Target, a RidA family protein from Pseudomonadota: MPLDPATGACPVRQPSPPPPQGLYVPARRHNDLVFVSGMTPRRNGVLLHAGQVAADAPAELYEEAVRLATGNALQAAETQLRSAERIASVVSLTVYVNAPPGFTRHSQIADIASRHIQDRLPAVLPSRAAIGVASLPGNAVVEISMIASVSSGD

Starting design, an 88-residue minibinder: GKDKVSFEQGGLKYVIDLDERELEEFDASGRRLKSAKIDSAKAIKYKSKKGESPVFRIRVKEKSYLFNKNHKPSDSDLRRLLEWIENQ

The two are predicted to dock like this:
């Protein structure tokens, strides 16, 4: 198999996170922390959910997009694990929402990400920011970044 | 006269051609950037202070575009798009 020109390594056999969309890596490990780049709801290189949220819509309308972006972030963190390691927790979670003036449901949208994390990891809640922004890359509906901790099994 | 509806978001104009089932994307100068067939369209309704409102999910291949009243459609465009979706 050809080497990945960005890393110089053979592609891994596990599911891969979305490739970076510029001069950065999907995740970077420093000691037992993994810093994860902002992830949009992409699958197979394609942004699947674009558009600004509706100012007065319930957050649940955006569940699929938030879950996909959160899953992409967790996958990126997992690429930094060594043998027998696991993601122990999400320490910090930042949720950026492509939001118009008057939108006020940032926390409810971010709760979807928190719940997705709880479904994947032991019942651990991250610290969190939920932020409305005027635009996101590719007009993505959400973008999610995180800092995760690593545990070496027992 | 045309059976088209439009939305603005992200500095771009989107036109849904109801007859051709196409989504067209235009830049600020009016140049068409993309055109593609619509695979599916759904209206997800919710209650707002001014009554029932929809979010439109327009799927082109694997990508979903979300349009709503914040994207500067006319009331006529909203009604026509909703009717078009409901008659699918």
């Amino acid at each position: 198999m050809p080497l990945d020109p960005a890393t110089g390594a053979c592609p891994v056999r596990q599911p891969s996170p979305p490739p970076p969309q510029g001069l950065y890596v999907p995740a970077r490990r420093h000691n037992d922390l993994v810093f994860v780049s902002g992830m949009t709801p992409r699958r197979n290189g394609v942004l699947l959910h674009a558009g600004q949220v509706a100012a007065d819509a319930p957050a649940e309308l955006y569940e699929e997009a938030v879950r996909l972006a959160t899953g992409n972030a967790l996958q990126a963190a997992e690429t930094q694990l060594r043998s027998a390691e696991r993601i122990a927790s999400v320490v910090s979670l930042t949720v950026y929402v492509n939001a118009p003036p008057g939108f006020t449901r940032h926390s409810q949208i971010a709760d979807i990400a928190s719940r997705h994390i709880q479904d994947r990891l032991p019942a651990v809640l991250p610290s969190r920011a939920a932020i409305g922004v005027a635009s996101l890359p590719g007009n993505a509906v959400v973008e999610i970044s995180m800092i995760a901790s690593v545990s070496s099994g027992d | 006269g045309k059976d088209k509806v439009s939305f603005e978001q992200g500095g771009l104009k989107y036109v849904i051609d109801l007859d051709e089932r196409e989504l067209e994307e235009f830049d600020a100068s009016g140049r068409r950037l993309k055109s593609a067939k619509i695979d599916s369209a759904k209206a997800i309704k919710y209650k707002s202070k001014k009554g029932e409102s929809p979010v439109f999910r327009i799927r082109v291949k694997e990508k979903s575009y979300l349009f709503n009243k914040n994207h500067k459609p006319s009331d006529s465009d909203l009604r026509r798009l909703l009717e078009w979706i409901e008659n699918q």

The site is mostly loop. Target residues V46 to P58 offer exposed backbone, the polar Q52 and the acidic D56, while helical L61 and Y62 add a hydrophobic patch. Other target loops contribute P100 and N139. All structures here are models, and every effect on binding comes from a computed assessment of the interface, not from an experiment.

Trial 1 makes the edit N68S, which ranks worse than the starting design. Binder loop residue N68 hydrogen-bonds to the backbone of target Q52 and rests against A54. The variant cannot be placed reliably, perhaps because serine is too short to make these contacts.

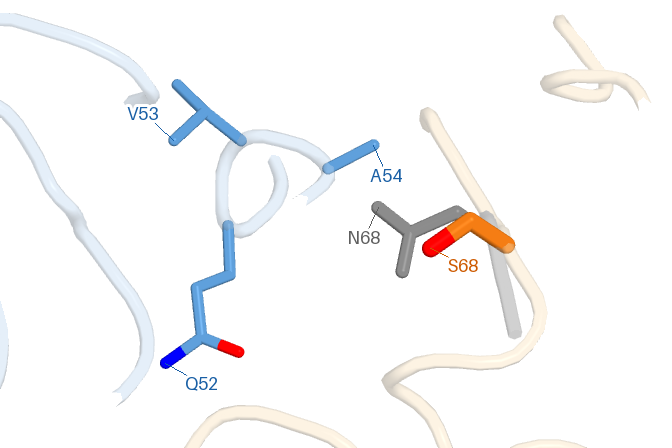
N68S, with the old side chain in gray, the new one in orange and target Q52, V53 and A54 in blue. Each close-up shows one of several predicted models, with close polar atoms joined by dashes; the text counts only contacts that most of the models share.

In trial 2, E62D scores about level with the running best and is not kept. Binder loop residue E62 only grazes target V46 and L48. The shorter aspartate keeps the charge and settles against V46, with no evident benefit.

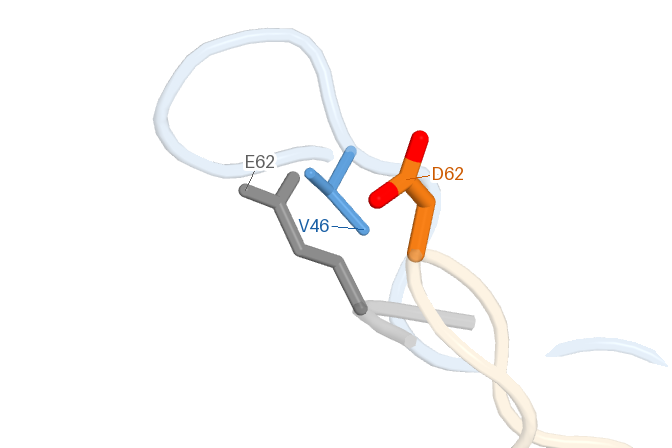
E62D beside target V46, with the old binder laid onto the new pose.

Trial 3 combines R57E and L66I, and the pair ranks worse. Binder R57, on strand 6, hydrogen-bonds to the backbone of target L61. Binder L66, on strand 7, pairs its backbone with target A50 and touches Y62. The variant's placement is uncertain, and either the charge reversal or the altered branching could be responsible.

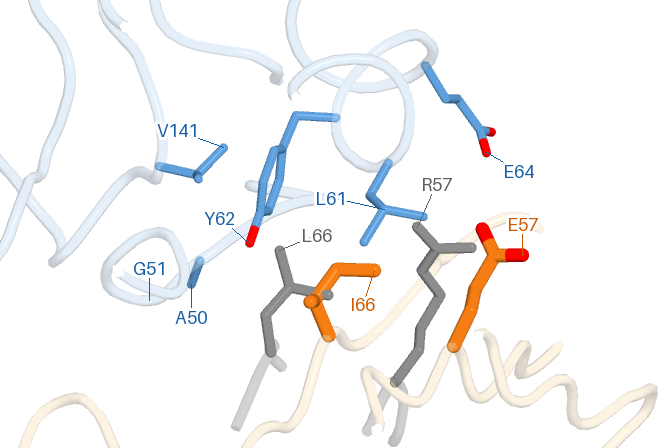
R57E and L66I near target A50, L61 and Y62.

R57Y, in trial 4, scores below the running best. No dependable binding arrangement emerges. Tyrosine, like glutamate, may be unable to replace arginine as a long, flexible hydrogen-bond donor to the backbone of target L61.

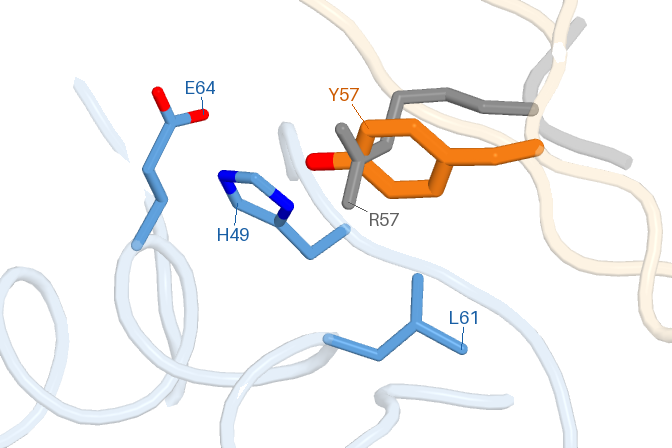
R57Y near target H49, L61 and E64.

Trial 5 tests Y46S, and the design ranks worse. From strand 5, binder Y46 hydrogen-bonds to target D56 and lies across D56, A57 and P58. Serine keeps a hydroxyl but lacks the ring's reach and surface, which may explain why the modelled complex becomes uncertain.

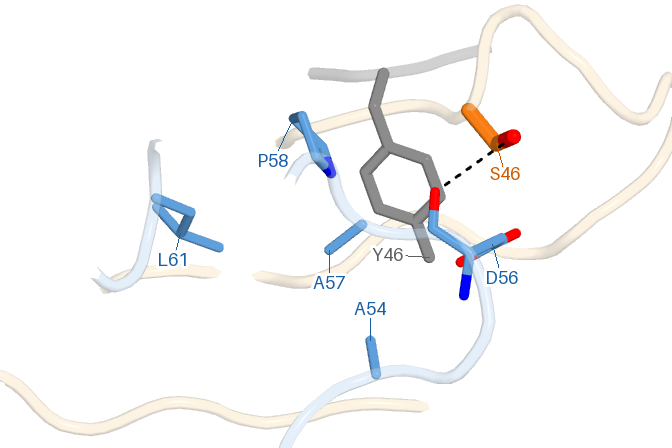
Y46S near target D56, A57 and P58.

With N70K, trial 6 scores below the running best. Binder loop residue N70 hydrogen-bonds to the backbone of target A55 and sits against P100. The variant has no clear placement, suggesting that a long, positive side chain fits poorly here.

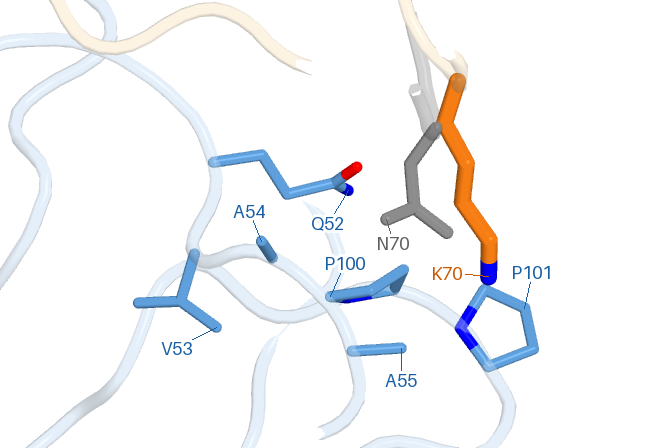
N70K near target Q52, A55 and P100.

The edit in trial 7, S64P, ranks worse. On strand 7, binder S64 forms backbone hydrogen bonds with target L48 and A50. Proline lacks an amide hydrogen and distorts strands, so broken pairing is a likely reason that the variant cannot be positioned with confidence.

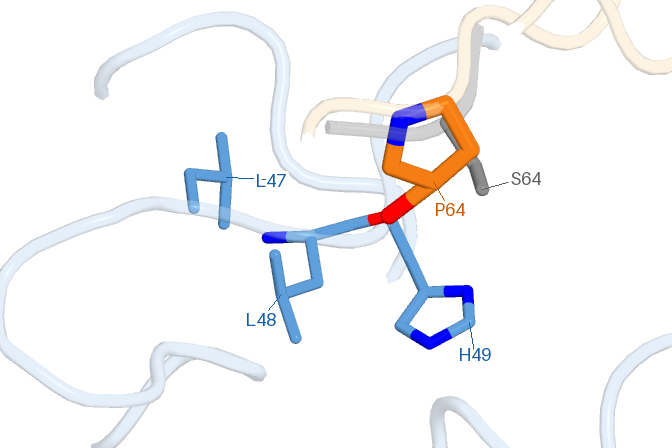
S64P beside target L47, L48 and H49.

Trial 8 pairs K47L with E62L and scores below the running best. Binder K47, on strand 5, has no consistent target contact, and binder E62 only brushes target V46 and L48. Such sparse contacts do not explain why exchanging both charges for leucine leaves the binding mode unresolved.

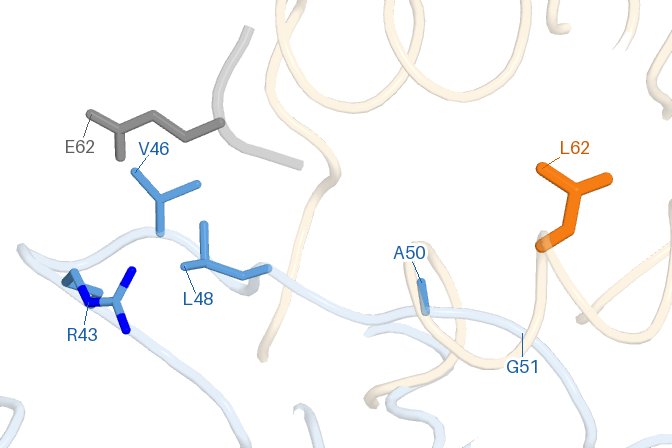
E62L near target V46 and L48, with the variant laid onto the earlier design's pose.

In trial 9, I44A ranks worse. Binder I44, on strand 5, leans on target L61. The variant's position is unreliable, plausibly because alanine is too small to maintain this hydrophobic contact.

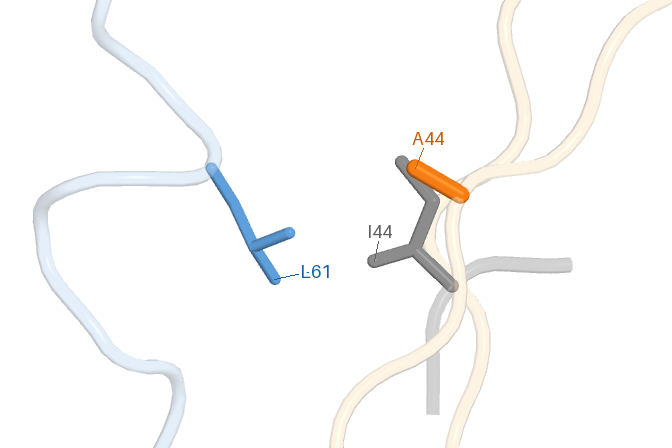
I44A beside target L61.

Trial 10 introduces K63W, which scores below the running best, still the starting design. Binder K63, on strand 7, lightly touches target L47, L48 and A50. No convincing complex is predicted with tryptophan, whose bulk may disturb the neighbouring backbone pairing.

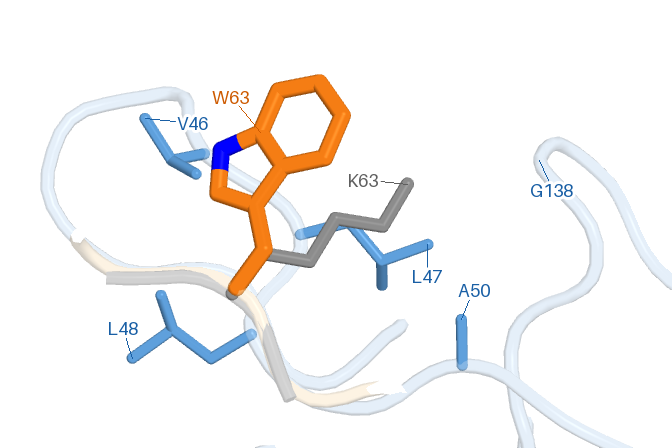
K63W near target L47, L48 and A50, with the variant laid onto the earlier design's pose.

H71D, in trial 11, ranks better and becomes the running best. Binder loop residue H71 rests against target Q52, whereas aspartate hardly reaches it. Binder R57 also loses its hydrogen bond to the backbone of target L61, so the contacts do not account for the gain.

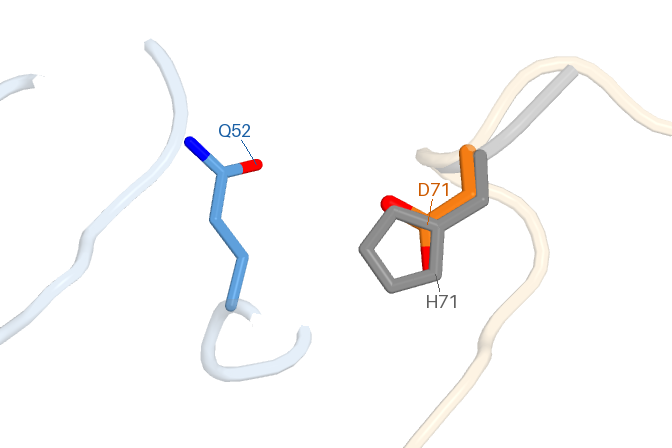
H71D beside target Q52.

Trial 12 adds L33E and L78F, which together score above the running best and are carried forward. Binder positions 33, on strand 4, and 78, on helix 1, make no consistent target contact before or after, and the salt bridge from binder K69 to target D56 disappears. An indirect effect through the binder's fold is possible, but neither edit can be credited alone.

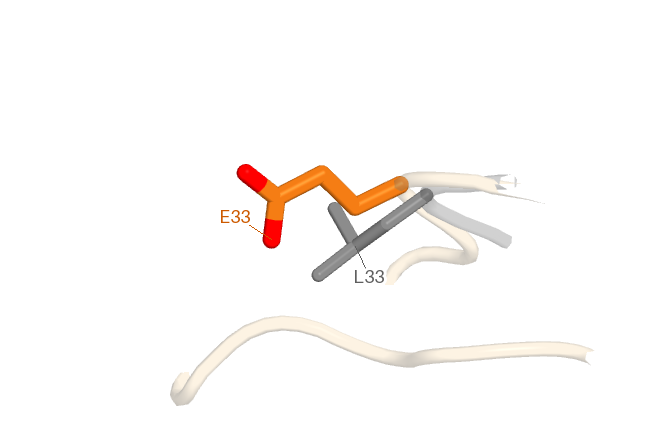
L33E, with no target residue close enough to be drawn.

In trial 13, N70D ranks far better and is kept. The similarly sized aspartate retains the hydrogen bond to the backbone of target A55 and the contact with P100, while its own backbone now bonds to target Q52. Binder D71 also gains a hydrogen bond to Q52, binder Y46 reaches target A54, and the K69 salt bridge returns. A better-seated loop appears to outweigh the cost of placing a negative charge near target D56.

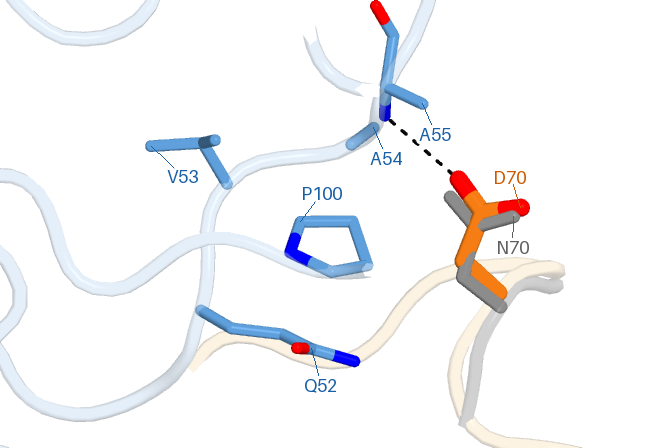
N70D near target Q52, A55 and P100.

Trial 14 makes the edit L66F and scores below the running best. Phenylalanine preserves the backbone pairing with target A50 and touches L61 and V141 as well as Y62. However, binder Y46 loses contact with target A54 and L61, and binder D70 loses its backbone bond to target Q52. The larger ring seems to gain its contacts at the expense of others.

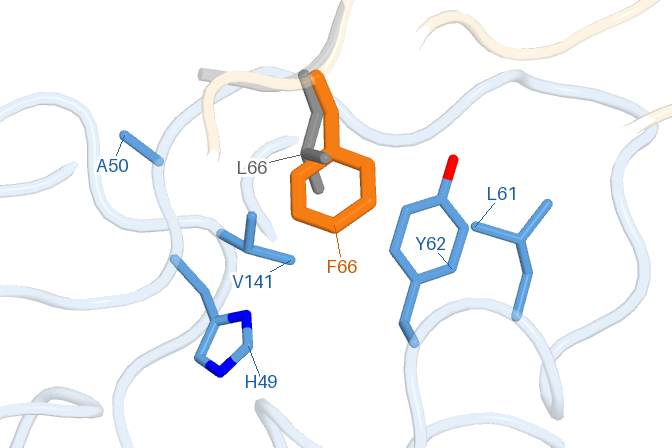
L66F near target A50, L61, Y62 and V141.

With V55Y, trial 15 ranks far worse. Binder V55, on strand 6, sits against target L61. The variant cannot be docked convincingly, probably because tyrosine overfills a space suited to a compact hydrophobic side chain.

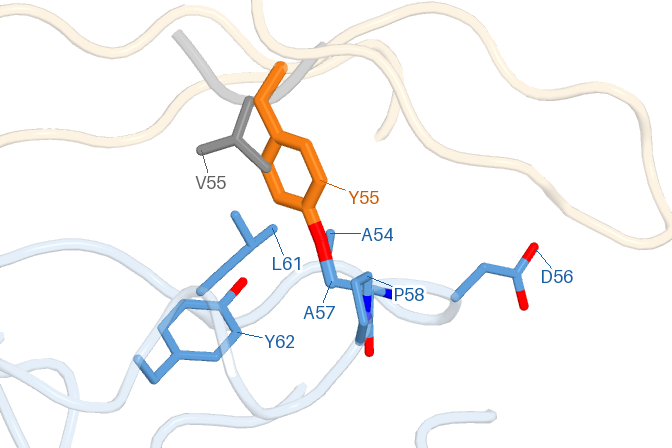
V55Y near target A54, L61 and Y62.

Trial 16 tests D70L, which scores far below the running best. Leucine still touches target P100, but the hydrogen bonds to Q52 and A55 are gone. The binder also loses the Y14 hydrogen bond to target N139, the Y46 contact with target L61 and the K69 salt bridge. Polar bonding at position 70 therefore seems to support the wider interface.

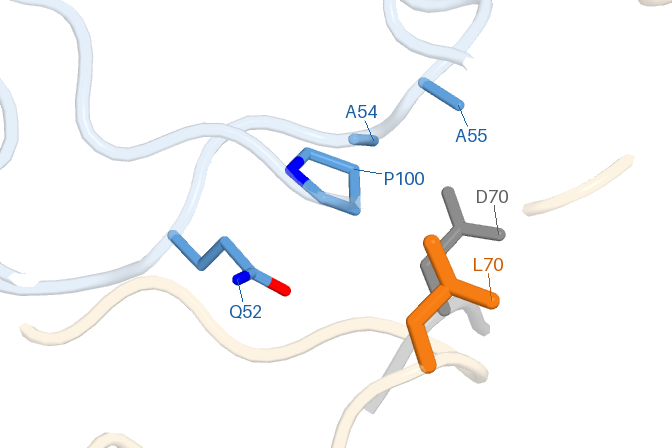
D70L near target Q52, A55 and P100.

The best design overall comes from trial 13, carries L33E, N70D, H71D and L78F, and ranks far better than the start, with a confidently predicted interface.

Final design: GKDKVSFEQGGLKYVIDLDERELEEFDASGRREKSAKIDSAKAIKYKSKKGESPVFRIRVKEKSYLFNKDDKPSDSDFRRLLEWIENQ

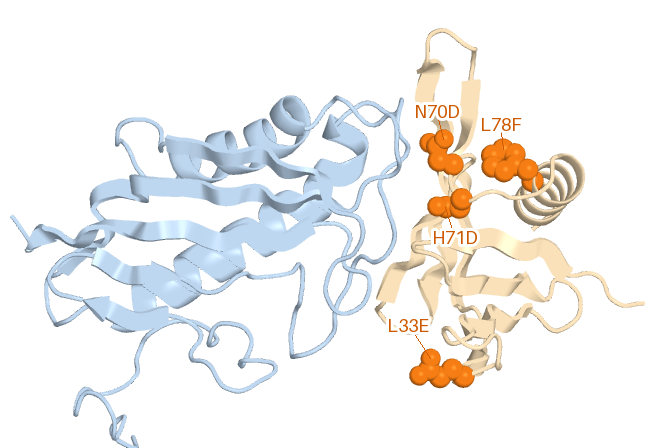
The final complex, with the target in pale blue, the binder in pale orange and the side chains that differ from the start as orange spheres.

The predictions favor a binder that pairs a strand with the backbone of target L48 and A50, as S64 and L66 do, and covers target L61 and Y62 with aliphatic side chains of moderate size, here I44, V55 and L66. Around target D56, they favor tyrosine at binder position 46, accompanied by a hydrogen bond from S48 and a salt bridge from K69, although those two are untested. Facing target Q52 to A55, the preferred binder loop is polar, with asparagine at 68 and aspartate at 71 and especially at 70. Arginine remains the best option tried at binder position 57, though its hydrogen bond does not persist.

For predicted binding, the changes to avoid in the binder are proline in the pairing strand, smaller side chains at 44, 46 or 68, bulky aromatics at 55, 63 or 66, and lysine or leucine at 70.